A loop arginine of the target, a pentapeptide repeat-containing protein from Nostocaceae, faced both an aspartate and another arginine of the starting nanobody. The rest of the site mixed acidic, basic and aromatic side chains with glycines.

Target sequence: MEAANLDNTNLSGANLRGAYMEGTELNDAILNGANLSGARGGQANFINASFVNTNLSGAEMYQCGFNGANFSHAILRDAFVNHSSFDGANFTNADLRSVEGFYNIRKAIFCNTIMPDGSIWYDSIGY

Starting nanobody (VHH) sequence: QVQLQESGGGLVQPGGSLRLSCSASGSIASFRAVGWYRQALGKQRELVANIFRSGSMDYIDSVKGRFTISRDNAKNMVYLQMNSLKPEDTAVYFCNARLVPSDDSFTLDDYWGQGTQVTVSS

Folding the sequences together gives this model.
């Protein structure tokens, strides 16, 4: 599937609530402070993208690439991330409660992170 | 296939209330999210409210404090209580149910109702 190319785009503060973004390429994009609550971004790529202070509540980001992405202070409550990769991603101060499908987390950073089950990981690296 | 049917729309004065109902022909407990979209004449459809399987609720900023989403899984019903209605709330309101994608298709499927008109007089 060929995706629209929005690599390196600055979408800071953007209102993407409920947006349909399937197959989109957003590598190195900046989405700081954006609202992606309820967005549908399956099979999209966000390698090294920035999600600082981003609202991803209930977002459907299945089969996505998030390697190296920065989720510092992001809210991912109730997000569906099945088959997505988060290798090397930063979840410092992120809220991941009730996230579904949170696996592929090799080298991901968890510092003061609320995990899918509600537990808090203070200083851990995924493997 | 699940069918969704809305009811409860109508004409109301500013400051009034309506309760929208969405009847599902199958179980809504299995959906990842159920909710309401609206589309005003000449505008893009927008997500008004969702209620997730976890019980968490999400609202567009313009309706917070005025609208309340709820569901009754036993009756397969989704509701939108709309209070303090304003002319800018005038739209066709659509019930929506989001499926969990299957492992072998990964298609983003959902079910939509046909819509119910809400008109708030100006």
């Amino acid at each position: 599937m060929e995706a629209a190319n929005l690599d390196n785009t600055n979408l800071s503060g953007a209102n993407l609530r409920g947006a349909y973004m399937e197959g989109t390429e957003l590598n190195d994009a900046i989405l700081n402070g954006a609202n992606l609550s309820g967005a549908r971004g399956g099979q999209a790529n966000f390698i090294n993208a920035s999600f600082v202070n981003t609202n991803l509540s209930g977002a459907e980001m299945y089969q996505c690439g998030f390697n190296g992405a920065n989720f510092s202070h992001a809210i991912l409550r109730d997000a569906f991330v099945n088959h997505s990769s988060f290798d090397g991603a930063n979840f410092t101060n992120a809220d991941l409660r009730s996230v579904e499908g949170f696996y592929n987390i090799r080298k991901a950073i968890f510092c003061n992170t609320i995990m899918p089950d509600g537990s808090i990981w203070y200083d851990s690296i995924g493997y | 296939q699940v069918q969704l049917q809305e009811s409860g729309g109508g004409l109301v004065q500013p400051g009034g209330s309506l309760r929208l109902s969405c009847s599902a022909s199958g179980s809504i407990a299995s959906f990842r999210a159920v909710g309401w979209y609206r589309q005003a004449l000449g505008k893009q459809r927008e997500l008004v409210a969702n209620i997730f399987r976890s019980g968490s609720m999400d609202y567009i900023d313009s309706v917070k404090g005025r609208f309340t989403i709820s569901r009754d899984n036993a009756k397969n019903m989704v509701y939108l209580q709309m209070n303090s209605l304003k002319p800018e709330d005038t739209a066709v309101y659509f019930c929506n149910a989001r499926l969990v994608p299957s492992d072998d298709s990964f298609t983003l499927d959902d079910y939509w109702g046909q819509g119910t008109q809400v008109t708030v007089s100006s």

Residues were numbered sequentially along each chain, not by an antibody scheme. All structures and binding effects were computed rather than measured, and may be mistaken. Each design was made from and compared with the baseline, the best design up to that point. All replacements were in the binder, whose three variable loops are called CDR1 to CDR3.

## Design 1: positions 57 and 106

Met57 to Thr and Phe106 to Trp left predicted affinity about the same. Neither residue at CDR2 position 57 touched the target steadily. In CDR3, Phe106 had rested against target Tyr62 and Gln63, with a backbone hydrogen bond to Tyr62. Tryptophan kept only the Gln63 contact, suggesting that those with Tyr62 were dispensable. Neither replacement was kept.

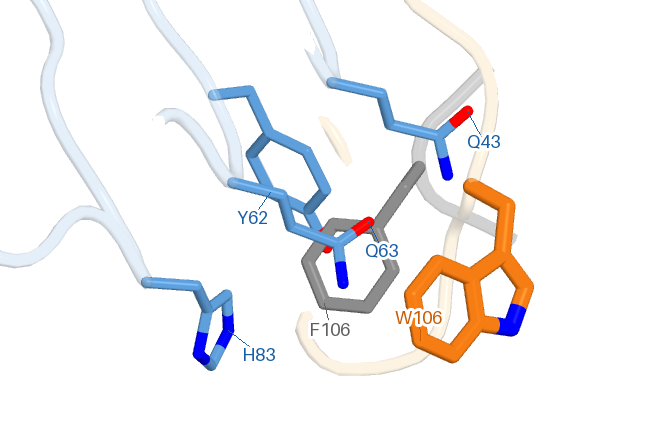
Phe106 to Trp, with the old side chain gray, the new one orange, and target Gln43, Tyr62, Gln63 and His83 blue. Each close-up shows one of several predicted models, with close polar atoms joined by dashes; some don't hold up in repeat predictions, and the text doesn't count them.

## Design 2: positions 98 and 106

Arg98 to Lys with Phe106 to Trp gave a large predicted loss. Binder Arg98 in CDR3 had formed a salt bridge with target Glu60, hydrogen-bonded to the Gly38 backbone and lain against Arg40. The variant could not be placed reliably. Lysine keeps the charge but may not span these partners as arginine's broad guanidinium group did, although its effect was not isolated.

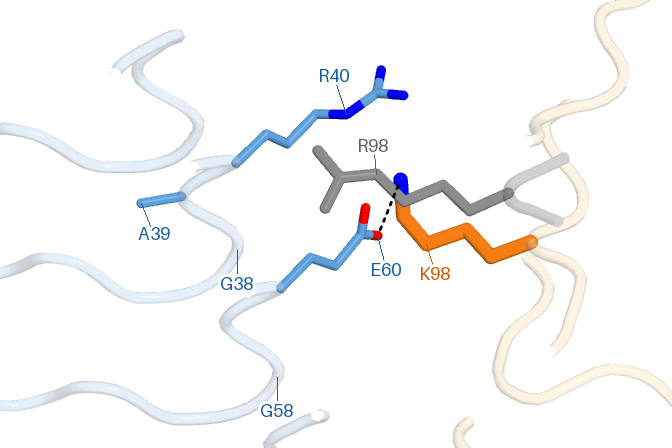
Arg98 to Lys near target Gly38, Arg40 and Glu60.

## Design 3: positions 52 and 106

With Phe52 to Tyr and Phe106 to Tyr, predicted affinity increased, and this design became the baseline. Binder Tyr52 in CDR2 still lay against target Gly58 and Asp78, while Tyr106 retained the contacts with target Tyr62 and Gln63. The added hydroxyls may suit these polar surroundings, but the unchanged contacts neither explained the gain nor assigned it to one replacement.

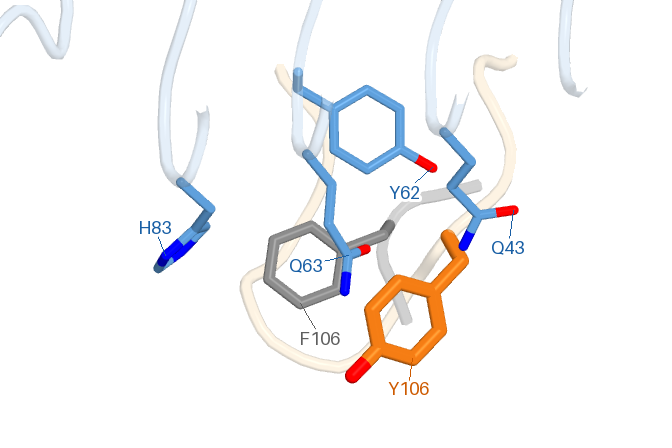
Phe106 to Tyr beside target Tyr62, Gln63 and His83.

## Design 4: position 59

Tyr59 to Ile made no appreciable difference to predicted affinity, and the baseline stood. Both side chains only grazed target Arg17, so the ring apparently contributed little. Binder Arg98 gained packing against target Glu60 without evident benefit.

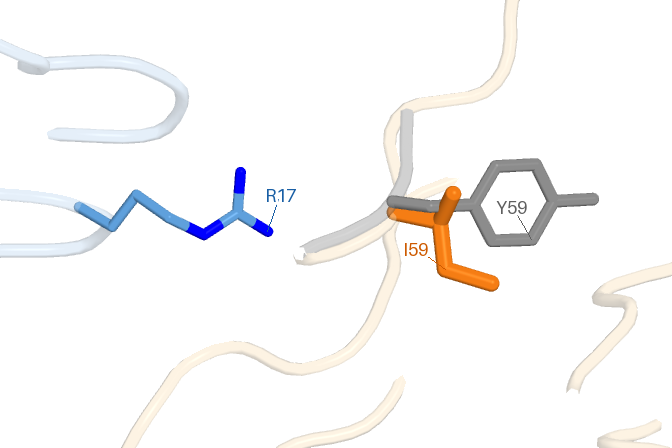
Tyr59 to Ile near target Arg17.

## Design 5: position 56

Predicted affinity decreased sharply with Ser56 to Lys. The CDR2 serine had hydrogen-bonded to target Asp78, and the variant yielded no dependable complex. Although lysine complements aspartate in charge, its long side chain may have been hard to accommodate here.

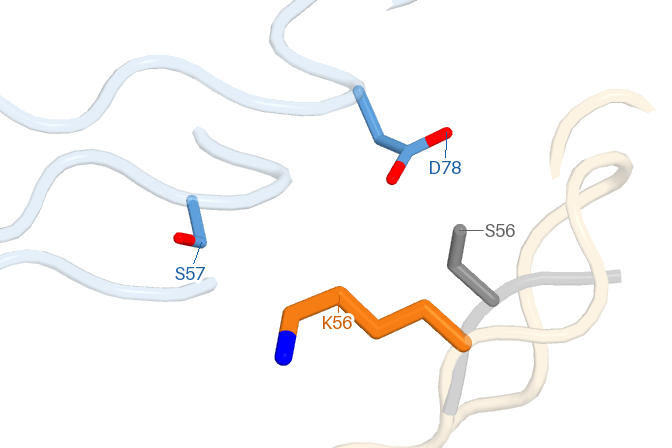
Ser56 to Lys beside target Ser57 and Asp78.

## Design 6: positions 52 and 103

The design combining Tyr52 to His and Asp103 to Gly was far inferior by the score. Binder Tyr52 had covered target Gly58 and Asp78, and binder Asp103 had hydrogen-bonded to target His83. The new binding mode was uncertain. A smaller ring, a lost hydrogen bond or a looser CDR3 could each have contributed.

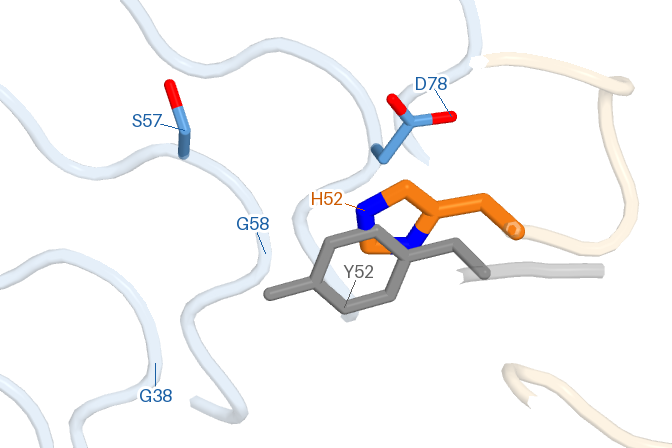
Tyr52 to His near target Gly38, Ser57, Gly58 and Asp78.

## Design 7: positions 32 and 98

After Arg32 to Ile and Arg98 to Lys, predicted affinity was much lower. Binder Arg32 in CDR1 had hydrogen-bonded to the backbones of target Gly58 and Asp78, paired with Glu60 and leaned on Phe80. Isoleucine cannot supply those polar interactions. However, no reliable structure emerged, and Lys98 had already accompanied a large predicted loss, so the cost of Ile32 remained unknown.

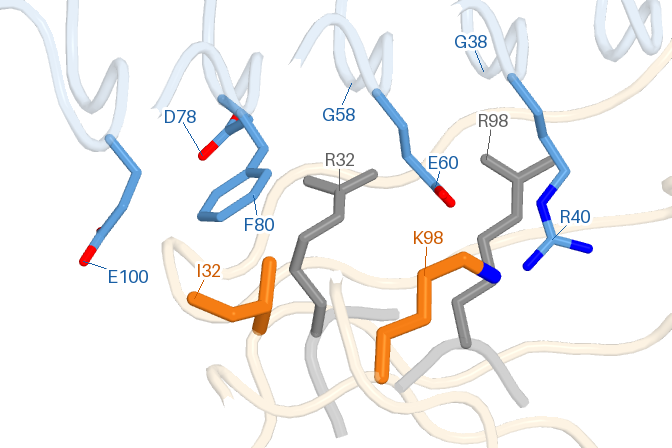
Arg32 to Ile and Arg98 to Lys among target Arg40, Gly58, Glu60, Asp78 and Phe80.

## Design 8: positions 52 and 110

Tyr52 to Val and Asp110 to His brought a large predicted loss. Binder Asp110 in CDR3 had formed a salt bridge with target Arg40 and a hydrogen bond with target Tyr20. Histidine lacks that negative charge, and valine offers no flat ring to cover target Gly58 and Asp78. Either could have mattered, and the variant's placement was unresolved.

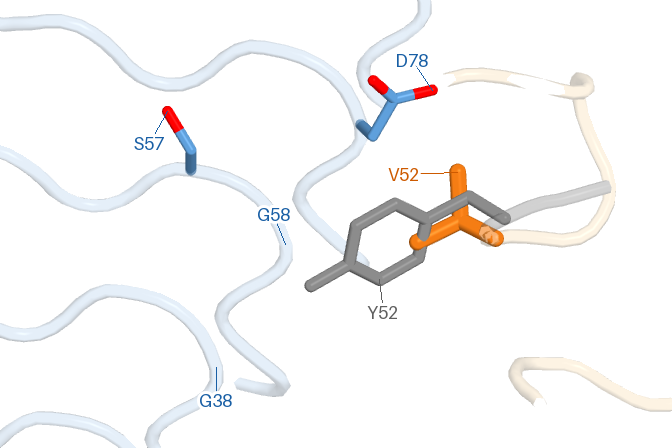
Tyr52 to Val, laid onto the earlier design's pose, near target Gly58 and Asp78.

## Design 9: position 98

Arg98 to Met decreased predicted affinity. Methionine stayed against target Arg40 and removed the close pairing of positive charges, while binder Tyr37 gained a hydrogen bond to that arginine. The bond to the target Gly38 backbone disappeared, however. Arginine's polar interactions near the acidic target Glu60 were probably worth more than relief from repulsion.

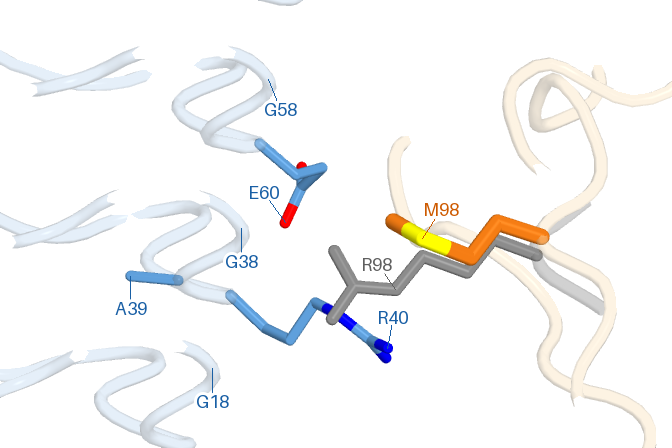
Arg98 to Met beside target Gly38, Arg40 and Glu60.

## Design 10: positions 59 and 109

Tyr59 to Phe with Asp109 to Asn was level with the baseline by the score and was not adopted. Binder position 59 still only brushed target Arg17, and position 109 lost a marginal contact with target Arg40. Binder Arg98 gained packing against target Glu60. Neither the removed hydroxyl nor the removed charge appeared important.

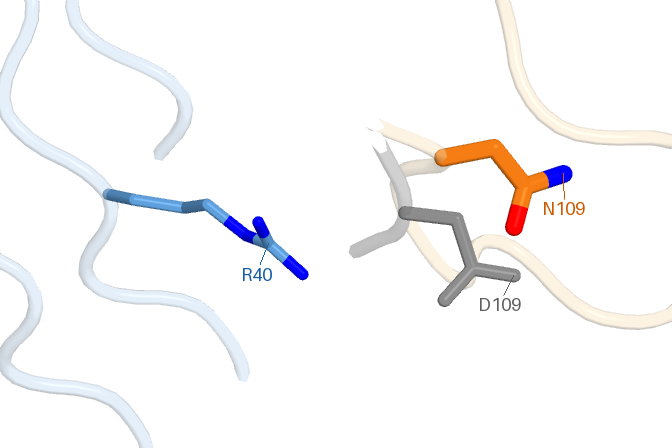
Asp109 to Asn near target Arg40.

## Design 11: position 56

Predicted affinity was far lower with Ser56 to Pro, and no trustworthy complex was obtained. Proline lacks the hydroxyl that serine could offer target Asp78. It also restricts the backbone, which may have distorted CDR2.

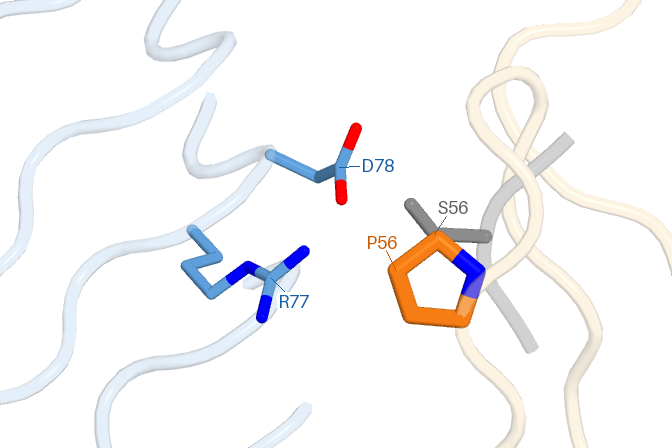
Ser56 to Pro near target Arg77 and Asp78.

## Design 12: position 107

Thr107 to Gly produced a large predicted gain and set a new baseline. Threonine's backbone hydrogen bond to target Tyr62 gave way to a faint contact. Binder Tyr106 also lost its hold on Tyr62, and binder Arg98 its bond to target Gly38. In exchange, binder Tyr37 and Asn96 hydrogen-bonded to target Arg40, and binder Leu108 reached target Phe80. Glycine's backbone freedom plausibly let CDR3 settle into a more favorable arrangement.

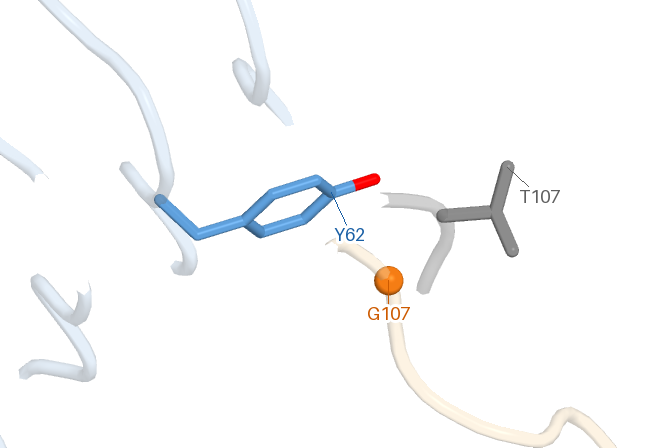
Thr107 to Gly near target Tyr62, with the old binder laid onto the new pose.

## Design 13: position 110

With Asp110 to Asn, predicted affinity decreased greatly. The salt bridge with target Arg40 dwindled to a glancing contact. Because asparagine is nearly the same size as aspartate, the result pointed to the negative charge as the important feature.

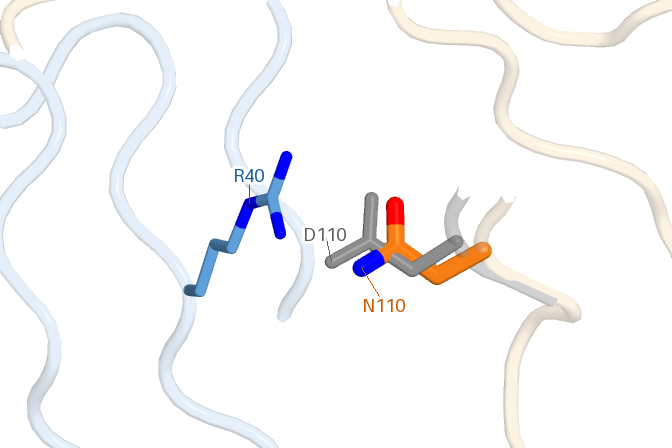
Asp110 to Asn beside target Arg40.

## Design 14: positions 56 and 59

The design pairing Ser56 to Gly with Tyr59 to Ile was superior by the score, and both replacements were carried forward. Glycine gave up the hydrogen bond to target Asp78. Binder Ile59 only skimmed target Arg17, but framework Val48 gained a backbone hydrogen bond to that arginine. Ile59 alone had been neutral on an earlier baseline, hinting that glycine helped CDR2 adjust, though a joint effect remained possible.

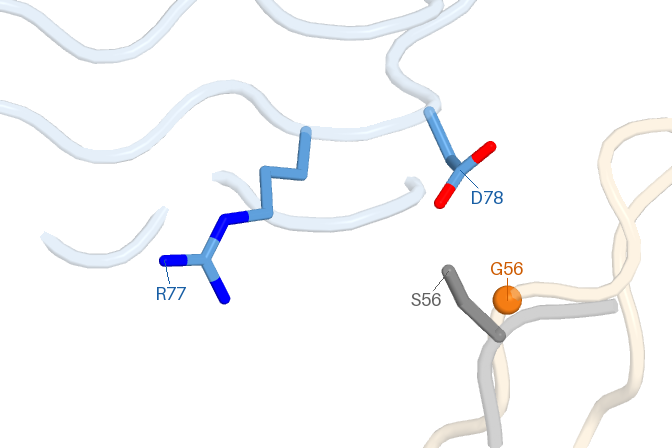
Ser56 to Gly near target Arg77 and Asp78.

## Design 15: position 56

Gly56 to Tyr lowered predicted affinity. The ring made new contacts with target Ser57 and Arg77, and binder Arg32 and Tyr106 gained packing elsewhere. Yet binder Arg32 and Arg53 lost their salt bridges with target Glu100, and binder Asn96 lost its bond to target Arg40. The added bulk seemed to shift the interface, trading polar interactions for less useful packing.

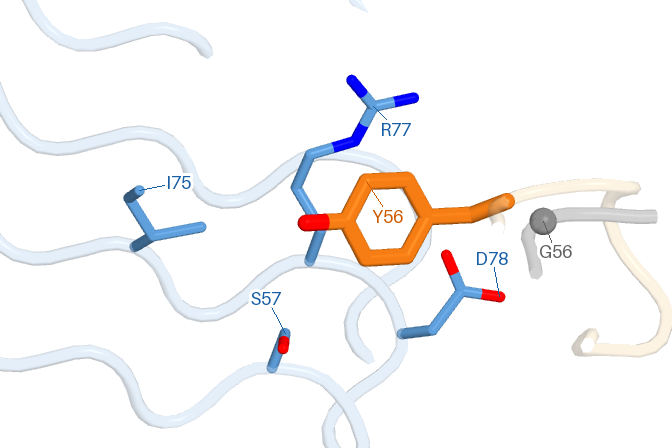
Gly56 to Tyr among target Ser57, Ile75, Arg77 and Asp78.

## Design 16: positions 54 and 108

Ser54 to Ile and Leu108 to Asn led to a steep predicted loss, with no convincing bound arrangement. Binder Ser54 had hydrogen-bonded to target Asp78, and binder Leu108 had nestled against target Glu60 and Phe80. A nonpolar group beside the carboxylate and a polar amide beside the ring were both plausible, but inseparable, causes.

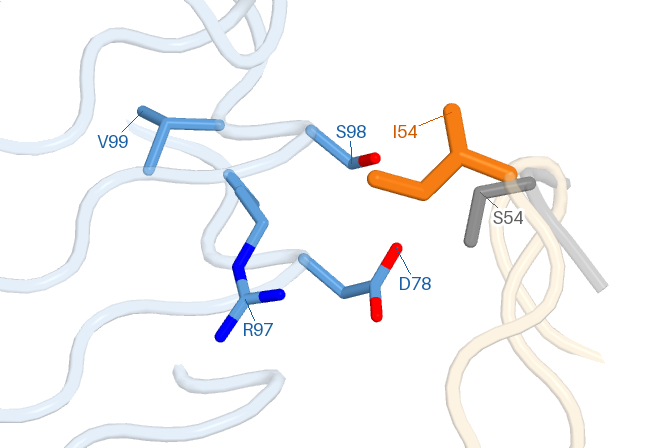
Ser54 to Ile, laid onto the earlier design's pose, near target Asp78, Arg97 and Ser98.

## Design 17: position 106

Predicted affinity was essentially unchanged by Tyr106 to Ser, and the baseline kept tyrosine. Serine preserved the contacts with target Gln63 and His83 and added a hydrogen bond to Gln63. An aromatic ring thus seemed unnecessary in this arrangement of CDR3.

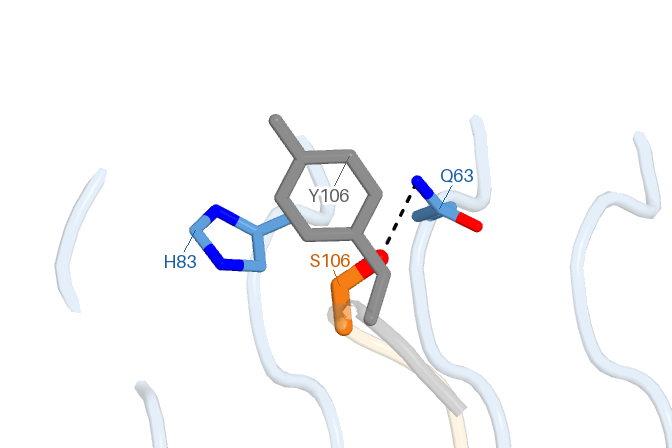
Tyr106 to Ser beside target Gln63 and His83.

## Design 18: positions 58 and 98

Asp58 to Glu with Arg98 to Tyr was markedly inferior by the score. Binder Asp58 had formed a salt bridge with target Arg17, and binder Arg98 another with target Glu60. Glutamate keeps the charge but lengthens the reach, whereas tyrosine substitutes a neutral ring for a cation. Either may have disrupted its pairing, but the modelled complex was too uncertain to tell.

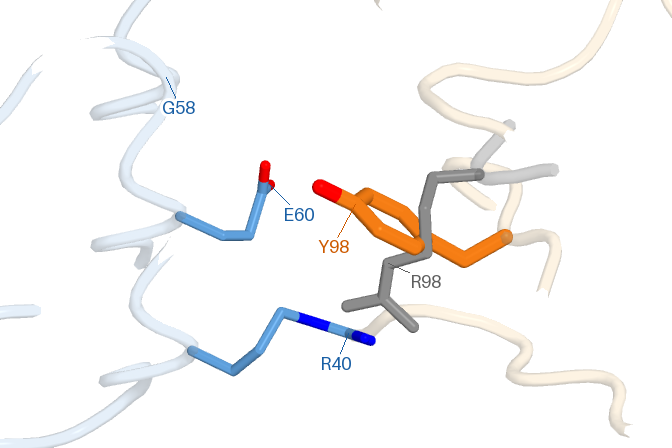
Arg98 to Tyr near target Arg40, Gly58 and Glu60.

## The final design

Design 14 was the best overall, with much higher predicted affinity than the start and a confidently modelled interface. It carried Phe52 to Tyr, Ser56 to Gly, Tyr59 to Ile, Phe106 to Tyr and Thr107 to Gly.

Final sequence: QVQLQESGGGLVQPGGSLRLSCSASGSIASFRAVGWYRQALGKQRELVANIYRSGGMDIIDSVKGRFTISRDNAKNMVYLQMNSLKPEDTAVYFCNARLVPSDDSYGLDDYWGQGTQVTVSS

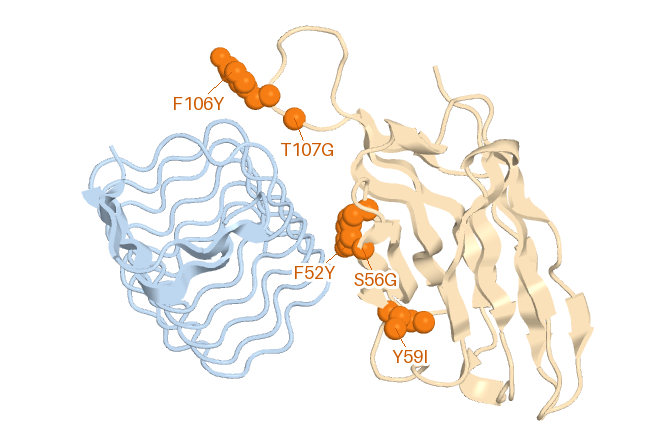
The final complex, with the target pale blue, the binder pale orange and the side chains that differ from the start as orange spheres.

## What the predictions favored

The predictions favored a binder that answered the site's mixed charges. The clearest evidence was for an acid at binder position 110, facing target Arg40, and for arginine at position 98, facing target Glu60. Binder Tyr37 and Asn96 added hydrogen bonds to Arg40.

Other positions carried the modelled interface but were not tested alone. Binder Arg32 engaged target Glu60, Glu100 and nearby backbone, and binder Arg53 also paired with Glu100. Target Arg17 was held by binder Asp58 and framework Leu47, Val48 and Ile60. The binder also placed a tyrosine ring at position 52 against target Gly58, a serine at 54 beside target Asp78, and nonpolar Val100 and Leu108 against target Phe80.

Glycine was favored at binder position 107 and a small residue at 56, while positions 57, 59, 106 and 109 tolerated the replacements tried in otherwise neutral designs. The predictions argued against lysine, proline or tyrosine at 56, against neutralizing Asp110 or replacing Arg98, and against extra packing gained at the expense of salt bridges.